The target is the Clathrin/coatomer adaptor adaptin-like N-terminal domain-containing protein.

Target sequence: MQTDNVELKKLVYLYLMNYAKSQPDLAIMAVNTFVKDCEDTNPLIRALAVRTMGCIRVEKITEYLCEPLRKCMKDEDPYVRKTAAVCVAKLHDMNPKLVEEQGISWFG

Starting minibinder sequence: SEEEKEKLKEALKDMHRPINFLFRTLDEMLKNGENREKVERLKARAEKVQEAMNELMSKDLDEISEEDVDELMRKQVQILLELIQ

Predicted starting complex, target first:
């Protein structure tokens, strides 16, 4: 499967943003996709993935997202970096201890 | 409970947009000759999800359980995720 359809990814991510809080299994199913998309060559895809992770705010997957977020905080694209910072702030509001334990003080 | 029924109805309506996009994408992939066997399997699964959605939409909201809608959402998302990798 070699289709890189940005519109399809936007649709899937929008769907997750609307329903993953009430169905945490949906977020768990998407973890690998988030991790892969944070390394996509297209900065719009990287930013989309990071934004989605911050909007879902599902505690069960937060620990798996910390490493991708750490990478995106140092991303070459300034929009991706800004988006990652907002996402980290949102996840910190949800679970401060977990975010701090994962060493997300790299911002400073 | 009327709030829960309204959420169920809204969720069923929201499932239509992704399923329609999925069919369009799969049909385009078949035209381009991409991995015909995998795409046909995904299309068959998507058709079953659509049929189940239509059956739920034909019922009174009192007859629809949250578990039924949740299961269809999971099947739909699984297909979508397999399609994008």
């Amino acid at each position: 499967m070699q289709t890189d359809n940005v519109e399809l990814k936007k649709l899937v991510y929008l769907y997750l943003m609307n329903y993953a809080k009430s169905q945490p299994d949906l977020a768990i199913m998407a973890v690998n996709t988030f991790v892969k998309d944070c390394e996509d060559t297209n900065p719009l895809i990287r930013a989309l993935a990071v934004r989605t992770m911050g909007c879902i705010r599902v505690e069960k997957i937060t620990e798996y997202l910390c490493e991708p977020l750490r990478k995106c905080m140092k991303d070459e694209d300034p929009y991706v970096r800004k988006t990652a910072a907002v996402c980290v702030a949102k996840l910190h509001d949800m679970n401060p201890k977990l975010v701090e334990e994962q060493g997300i003080s790299w911002f400073g | 409970s009327e709030e829960e029924k309204e959420k169920l109805k809204e969720a069923l309506k929201d499932m239509h947009r992704p399923i329609n996009f999925l069919f369009r994408t799969l049909d385009e992939m078949l035209k381009n000759g991409e991995n015909r066997e995998k795409v046909e399997r995904l299309k068959a699964r998507a058709e079953k999800v659509q049929e189940a959605m239509n059956e739920l939409m034909s019922k009174d909201l009192d007859e629809i359980s949250e578990e039924d809608v949740d299961e269809l959402m999971r099947k739909q998302v699984q297909i979508l995720l397999e399609l994008i990798q």

Every structure and outcome here is a model's prediction, and none has been tested experimentally.

## Step 1: M73Y and L80M

In the starting design, our baseline, the binder's third helix sets Met73 against target Tyr19 and Gln23, and Leu80 against target Val12. Quick check on M73Y with L80M: gain, loss, or wash?

Prediction: Loss. The model finds no reliable pose, so contacts cannot explain the result. Tyrosine's bulk or methionine's flexibility could be responsible.

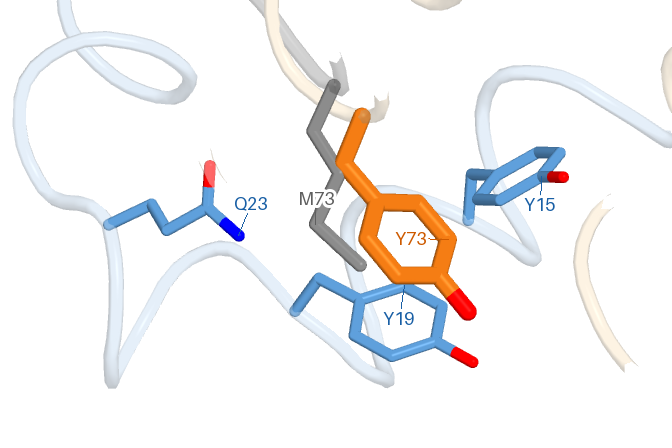
M73Y near target Tyr15, Tyr19 and Gln23, with the old side chain gray, the new one orange and target residues blue. Each close-up shows one of several predicted models, with close polar atoms joined by dashes; the discussion ignores those that don't recur across predictions.

## Step 2: D70E and V77F

On the same helix, Asp70 hydrogen-bonds to target Gln23, while Val77 rests on target Tyr15, Leu26 and Met29. Are D70E and V77F bad news for predicted binding?

Prediction: No, they are good news. Glu70 touches Gln23 without the hydrogen bond. Phe77 keeps valine's partners and adds target Val12, Leu16 and Ala30. The ring plausibly fills this hydrophobic patch better, though neither swap is isolated. Both enter the baseline.

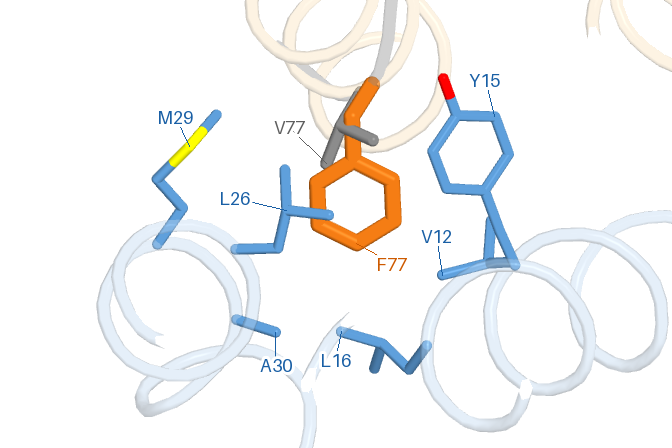
V77F with target Val12, Tyr15, Leu16, Leu26, Met29 and Ala30.

## Step 3: F21A and F77V

Phe21, on the binder's first helix, lies against target Leu8 and Leu11, and Phe77 covers the patch just described. Do F21A and F77V raise predicted affinity?

Prediction: No, it is about unchanged. Ala21 only grazes the leucines, and Val77 retreats to its original partners. Binder Leu80 and Leu81 regain target Val12 and Thr33, respectively, which may compensate. This cautions against crediting the previous gain to Phe77 alone. The baseline stays.

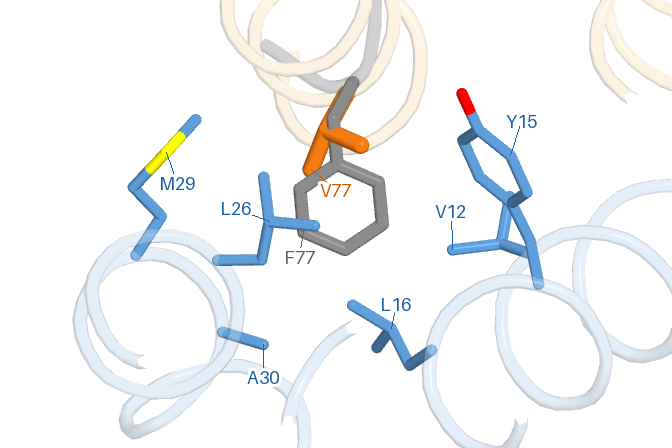
F77V with target Val12, Tyr15, Leu16, Leu26, Met29 and Ala30.

## Step 4: M73H and I84Q

Binder Met73 contacts target Tyr15 and Tyr19, with a backbone hydrogen bond to Tyr15. Ile84, at the end of the third helix, meets target Leu8, Lys9 and Val12. How would M73H and I84Q change engagement with the target?

Prediction: They leave it much the same. His73 adds a hydrogen bond to Tyr15. Gln84 loses Val12 but hydrogen-bonds to target Lys9 and Thr33. The polar gains may simply offset lost packing, and neither swap is kept.

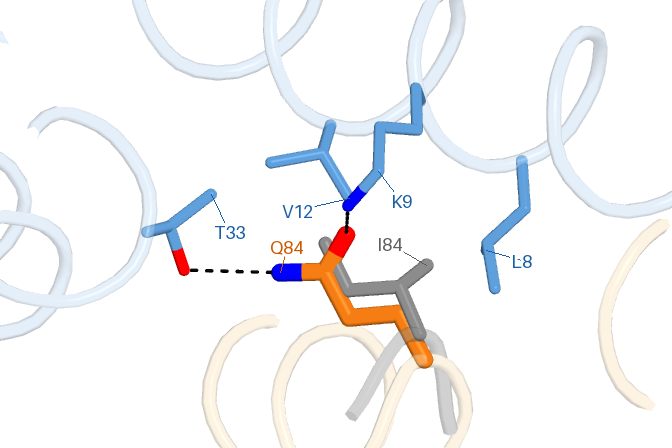
I84Q with target Leu8, Lys9, Val12 and Thr33.

## Step 5: Q76D and F77L

Binder Gln76 hydrogen-bonds to target Tyr15, next to Phe77 in its hydrophobic patch. Is the Q76D, F77L variant worth pursuing?

Prediction: Not for binding, which is about level. Asp76 makes no lasting contact, and Leu77 holds only target Leu16, Leu26 and Met29. New contacts from the binder's first helix, to target Leu11, Tyr15 and Tyr19, may make up the difference. The baseline stands.

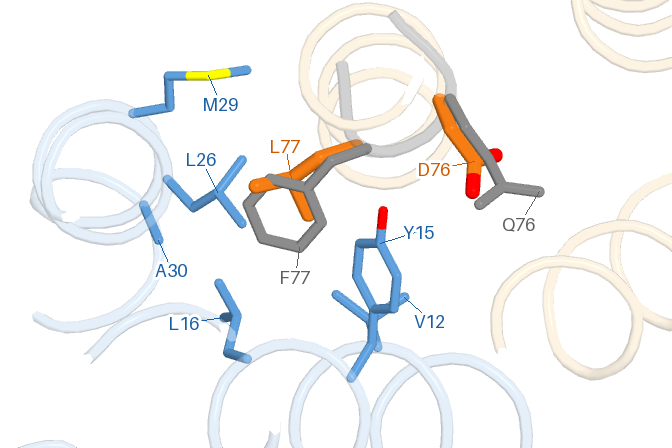
F77L and Q76D with target Val12, Tyr15, Leu16, Leu26, Met29 and Ala30.

## Step 6: L80E and I84Y

Binder Leu80 leans on target Tyr15, and Ile84 on target Leu8, Lys9 and Val12. Are L80E and I84Y a gain, a loss, or a wash?

Prediction: A large loss, with no dependable pose. Glutamate may bring a charge into hydrophobic surroundings, and tyrosine may be too bulky, but their effects cannot be separated here.

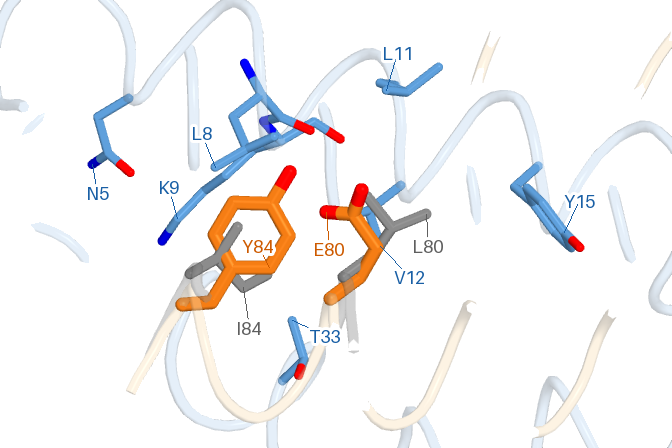
I84Y and L80E laid onto the earlier design's pose, with target Leu8, Lys9, Leu11, Val12 and Tyr15.

## Step 7: R74S and F77I

Binder Arg74 lies along target Met29, which also borders Phe77's patch. Do R74S and F77I spell trouble for predicted binding?

Prediction: Yes, it weakens. Ser74 just brushes target Leu26, and Ile77 touches only target Tyr15, Leu16 and Leu26. Both positions let go of Met29, which may matter, since valine and leucine at 77 held it in the neutral variants. The baseline is retained.

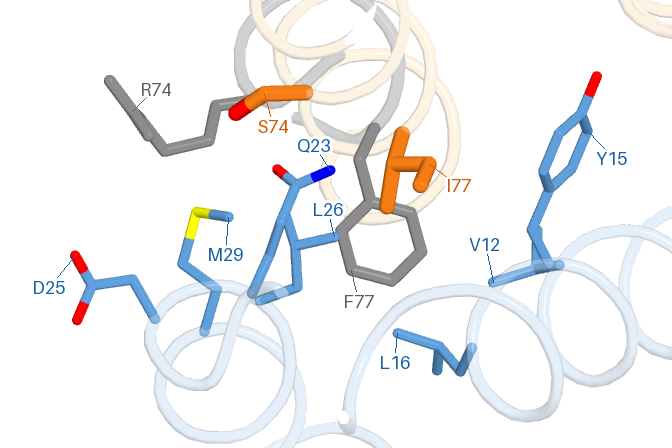
F77I and R74S with target Val12, Tyr15, Leu16, Leu26 and Met29.

## Step 8: R74Y and I84Y

Again binder Arg74 starts on target Met29, and Ile84 on target Leu8, Lys9 and Val12. Do R74Y and I84Y increase predicted affinity?

Prediction: No, they reduce it sharply, and the model cannot place the binder with confidence. I84Y has now appeared in two large losses, suggesting that its ring fits poorly, although it has a partner swap each time.

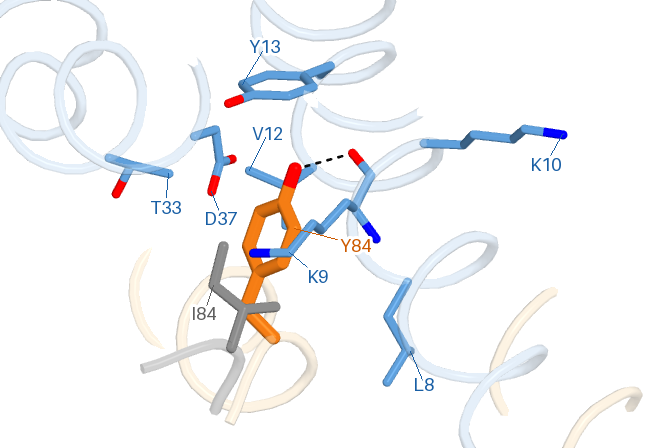
I84Y with target Leu8, Lys9, Val12, Tyr13, Thr33 and Asp37.

## Step 9: F21L and F77Y

Binder Phe21 touches target Leu8 and Leu11, while Phe77 reaches from target Val12 to Ala30. What would F21L and F77Y do to engagement?

Prediction: They weaken it. Leu21 trades Leu11 for target Glu7. Tyr77 hydrogen-bonds to the backbone of target Leu26 but loses Val12 and Ala30. A hydroxyl may suit this greasy patch poorly, though Leu21 could share the blame. Both swaps are dropped.

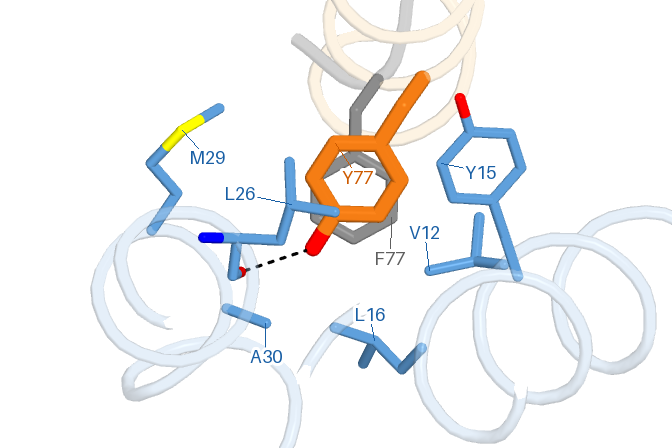
F77Y with target Val12, Tyr15, Leu16, Leu26, Met29 and Ala30.

## Step 10: P18A and E28R

In the binder's first helix, Pro18 touches target Tyr15, and Glu28 has no regular partner. Is the P18A, E28R variant worth taking further?

Prediction: Yes, it binds far better. Ala18 contacts target Leu11 as well as Tyr15, while Arg28 makes no persistent contact. Removing a proline may steady the helix, and arginine may complement the nearby acidic target residues. Either could contribute, and both join the baseline.

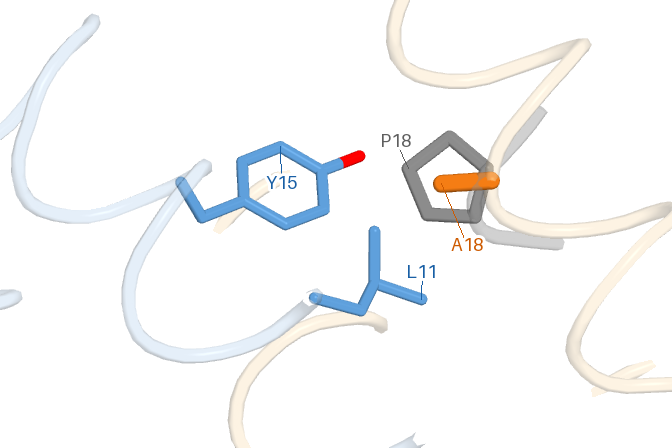
P18A with target Leu11 and Tyr15.

## Step 11: F21N and E70N

Binder Phe21 now covers target Glu7, Leu8 and Leu11, and Glu70 touches target Gln23. Gain, loss, or wash for F21N with E70N?

Prediction: Loss. Asn70 gains a hydrogen bond to Gln23, but Asn21 scarcely reaches Leu11. Since alanine at 21 was tolerated in another pairing, polarity beside the leucines may matter more than reduced size. The baseline holds.

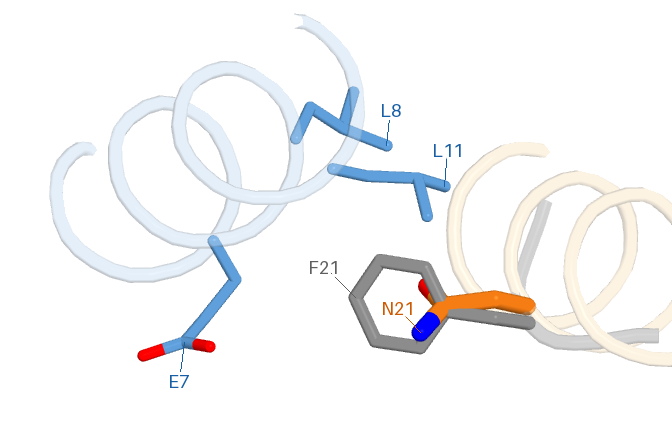
F21N with target Glu7, Leu8 and Leu11.

## Step 12: Q76R and Q78E

Binder Gln76 hydrogen-bonds to target Tyr15, and Gln78 rests on target Met29. Would Q76R and Q78E be bad news for predicted binding?

Prediction: Yes, very bad news. Glu78 keeps Met29, but Arg76 leaves Tyr15 and only skims target Leu11. Binder Ala11 and Asp14 also lose target Tyr19. Q76D gave up the same hydrogen bond without a net cost, so arginine's bulk or the new charges are likelier causes. Neither swap stays.

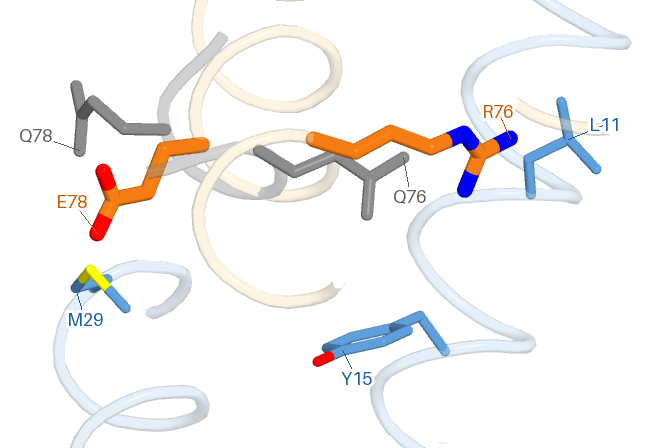
Q76R and Q78E with target Leu11, Tyr15 and Met29.

## Step 13: A11M and E70Y

Binder Ala11, on the first helix, touches target Tyr19, and Glu70 touches target Gln23. Are A11M and E70Y affinity-raising swaps in the model?

Prediction: No, affinity hardly moves. Met11 and Tyr70 keep the same partners and find no others, suggesting that their extra bulk goes unused. The baseline is unchanged.

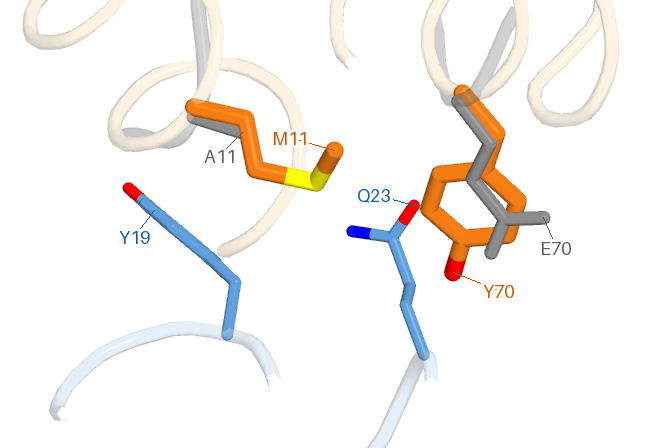
A11M and E70Y with target Tyr19 and Gln23.

## Step 14: M15F

Met15, on the binder's first helix, makes only glancing contact with target Tyr15. How would M15F alter engagement?

Prediction: It weakens engagement. Phe15 gains no better hold on the tyrosine, and binder Arg74 loses target Met29. The contacts explain little, though the rigid ring might disturb the binder's own packing. Met15 stays.

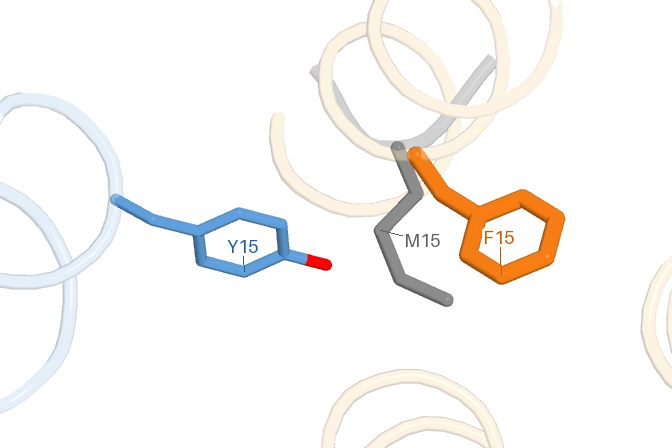
M15F with target Tyr15.

## Step 15: A11D and Q85R

Binder Ala11 sits against target Tyr19, while Gln85, at the binder's tip, has no stable contact. Is the A11D, Q85R variant worth pursuing?

Prediction: No, it binds worse. Asp11 still touches Tyr19, and Arg85 comes just within reach of target Lys36. A carboxylate against the ring, or repulsion between the two positive side chains, could be responsible. Both swaps are discarded.

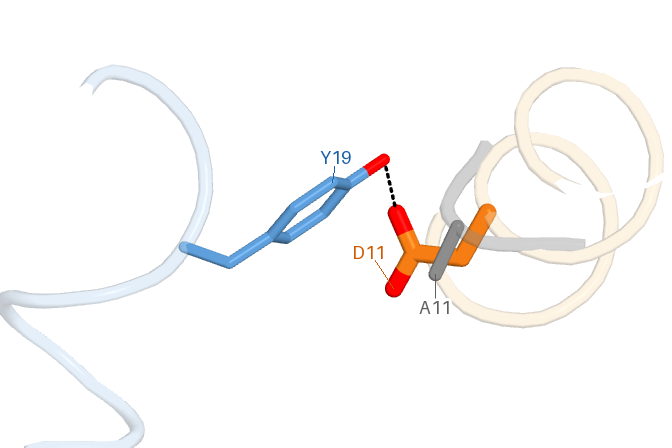
A11D with target Tyr19.

## Step 16: D14F

Asp14, on the binder's first helix, rests against target Tyr19 and hydrogen-bonds to it. Quick check on D14F: gain, loss, or wash?

Prediction: Gain. Phe14 gives up the hydrogen bond but nestles against target Leu14, Tyr15 and Tyr19. This swap is made alone, so the credit is its own, probably because covering nonpolar surface outweighs the lost bond. It enters the baseline.

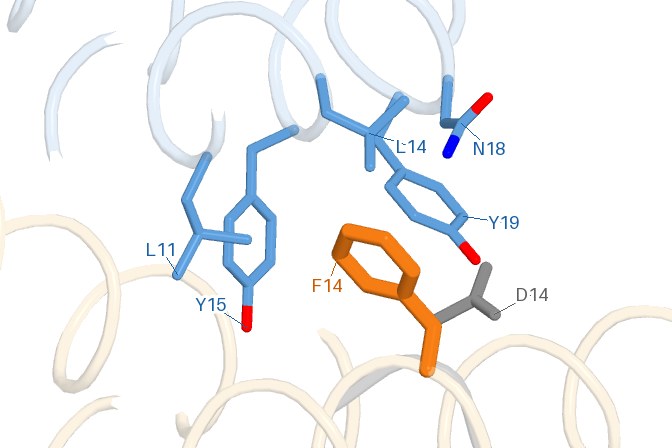
D14F with target Leu11, Leu14, Tyr15, Asn18 and Tyr19.

## Step 17: E34W and I84L

Glu34, in a binder loop, touches target Met1, and Ile84 now touches target Leu8 and Lys9. Are E34W and I84L bad news for predicted binding?

Prediction: No, neither good nor bad. Trp34 still meets only Met1. Leu84 adds target Asn5, and binder Leu80 picks up target Val12. Leucine seems a fair substitute for isoleucine, but the baseline stays.

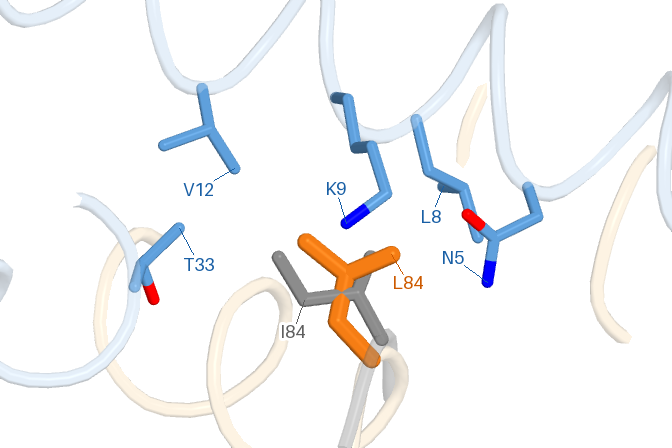
I84L with target Asn5, Leu8, Lys9, Val12 and Thr33.

## Step 18: A18W and I84F

Binder Ala18 fits against target Leu11 and Tyr15, and Ile84 against target Leu8 and Lys9. Do A18W and I84F improve predicted affinity?

Prediction: No, they reduce it greatly. Trp18 trades Tyr15 for target Leu14, while Phe84 adds target Asn5 and Val12. Despite the added contacts, either ring may crowd the interface, echoing the variants with Tyr84. Neither is kept.

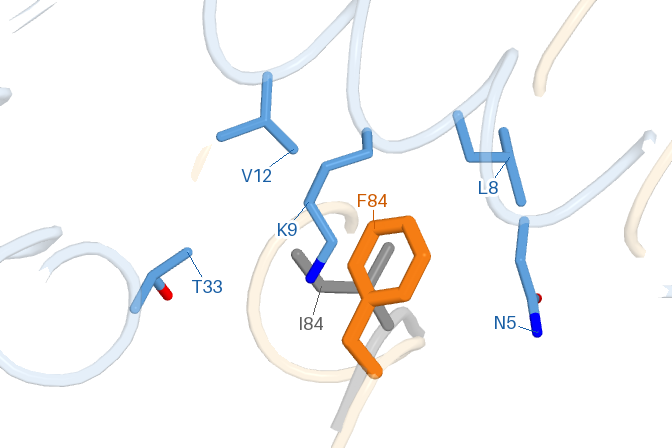
I84F with target Asn5, Leu8, Lys9, Val12 and Thr33.

## What this target wants

The best design is the baseline from step 16, carrying D14F, P18A, E28R, D70E and V77F. It is predicted to bind far better than the start, with a confidently modelled interface.

Final sequence: SEEEKEKLKEALKFMHRAINFLFRTLDRMLKNGENREKVERLKARAEKVQEAMNELMSKDLDEISEEDVEELMRKQFQILLELIQ

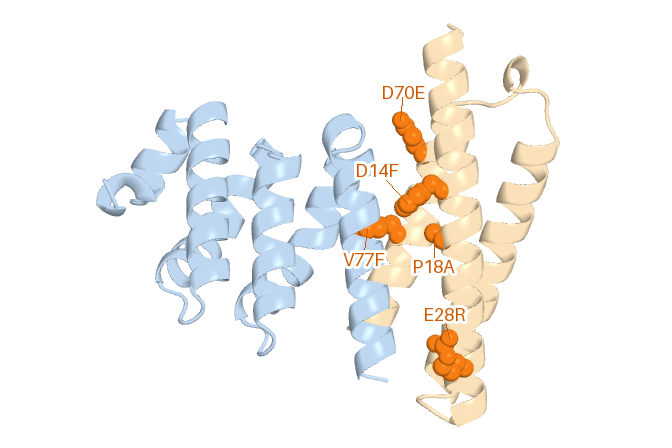
The whole final complex, with the target pale blue, the binder pale orange and side chains that differ from the start as orange spheres.

The predictions favor a largely hydrophobic face, built from the binder's first and third helices. On the first, they favor phenylalanine at 14 beside target Leu14, Tyr15 and Tyr19, a small alanine at 18, and a nonpolar residue at 21 over target Leu8 and Leu11. Arg28, which arrived together with Ala18, forms a salt bridge with target Asp4 in the final model.

On the third helix, they favor a hydrophobic residue at 77 that reaches target Leu26 and Met29. Phenylalanine covers the most, though valine and leucine hold level in their pairings. Met73, Gln76 and Leu80 surround target Tyr15, while Arg74, Gln78 and Leu81 flank target Met29. Position 84 accommodates isoleucine, leucine or glutamine.

The predictions disfavor phenylalanine at 15 and, on evidence from paired swaps, aromatic rings at 84, tryptophan at 18, tyrosine at 73, 74 or 77, arginine at 76, and acids at 11 or 80. Extra hydrogen bonds bring no clear predicted benefit, whereas nonpolar side chains sized to their space tend to fare best.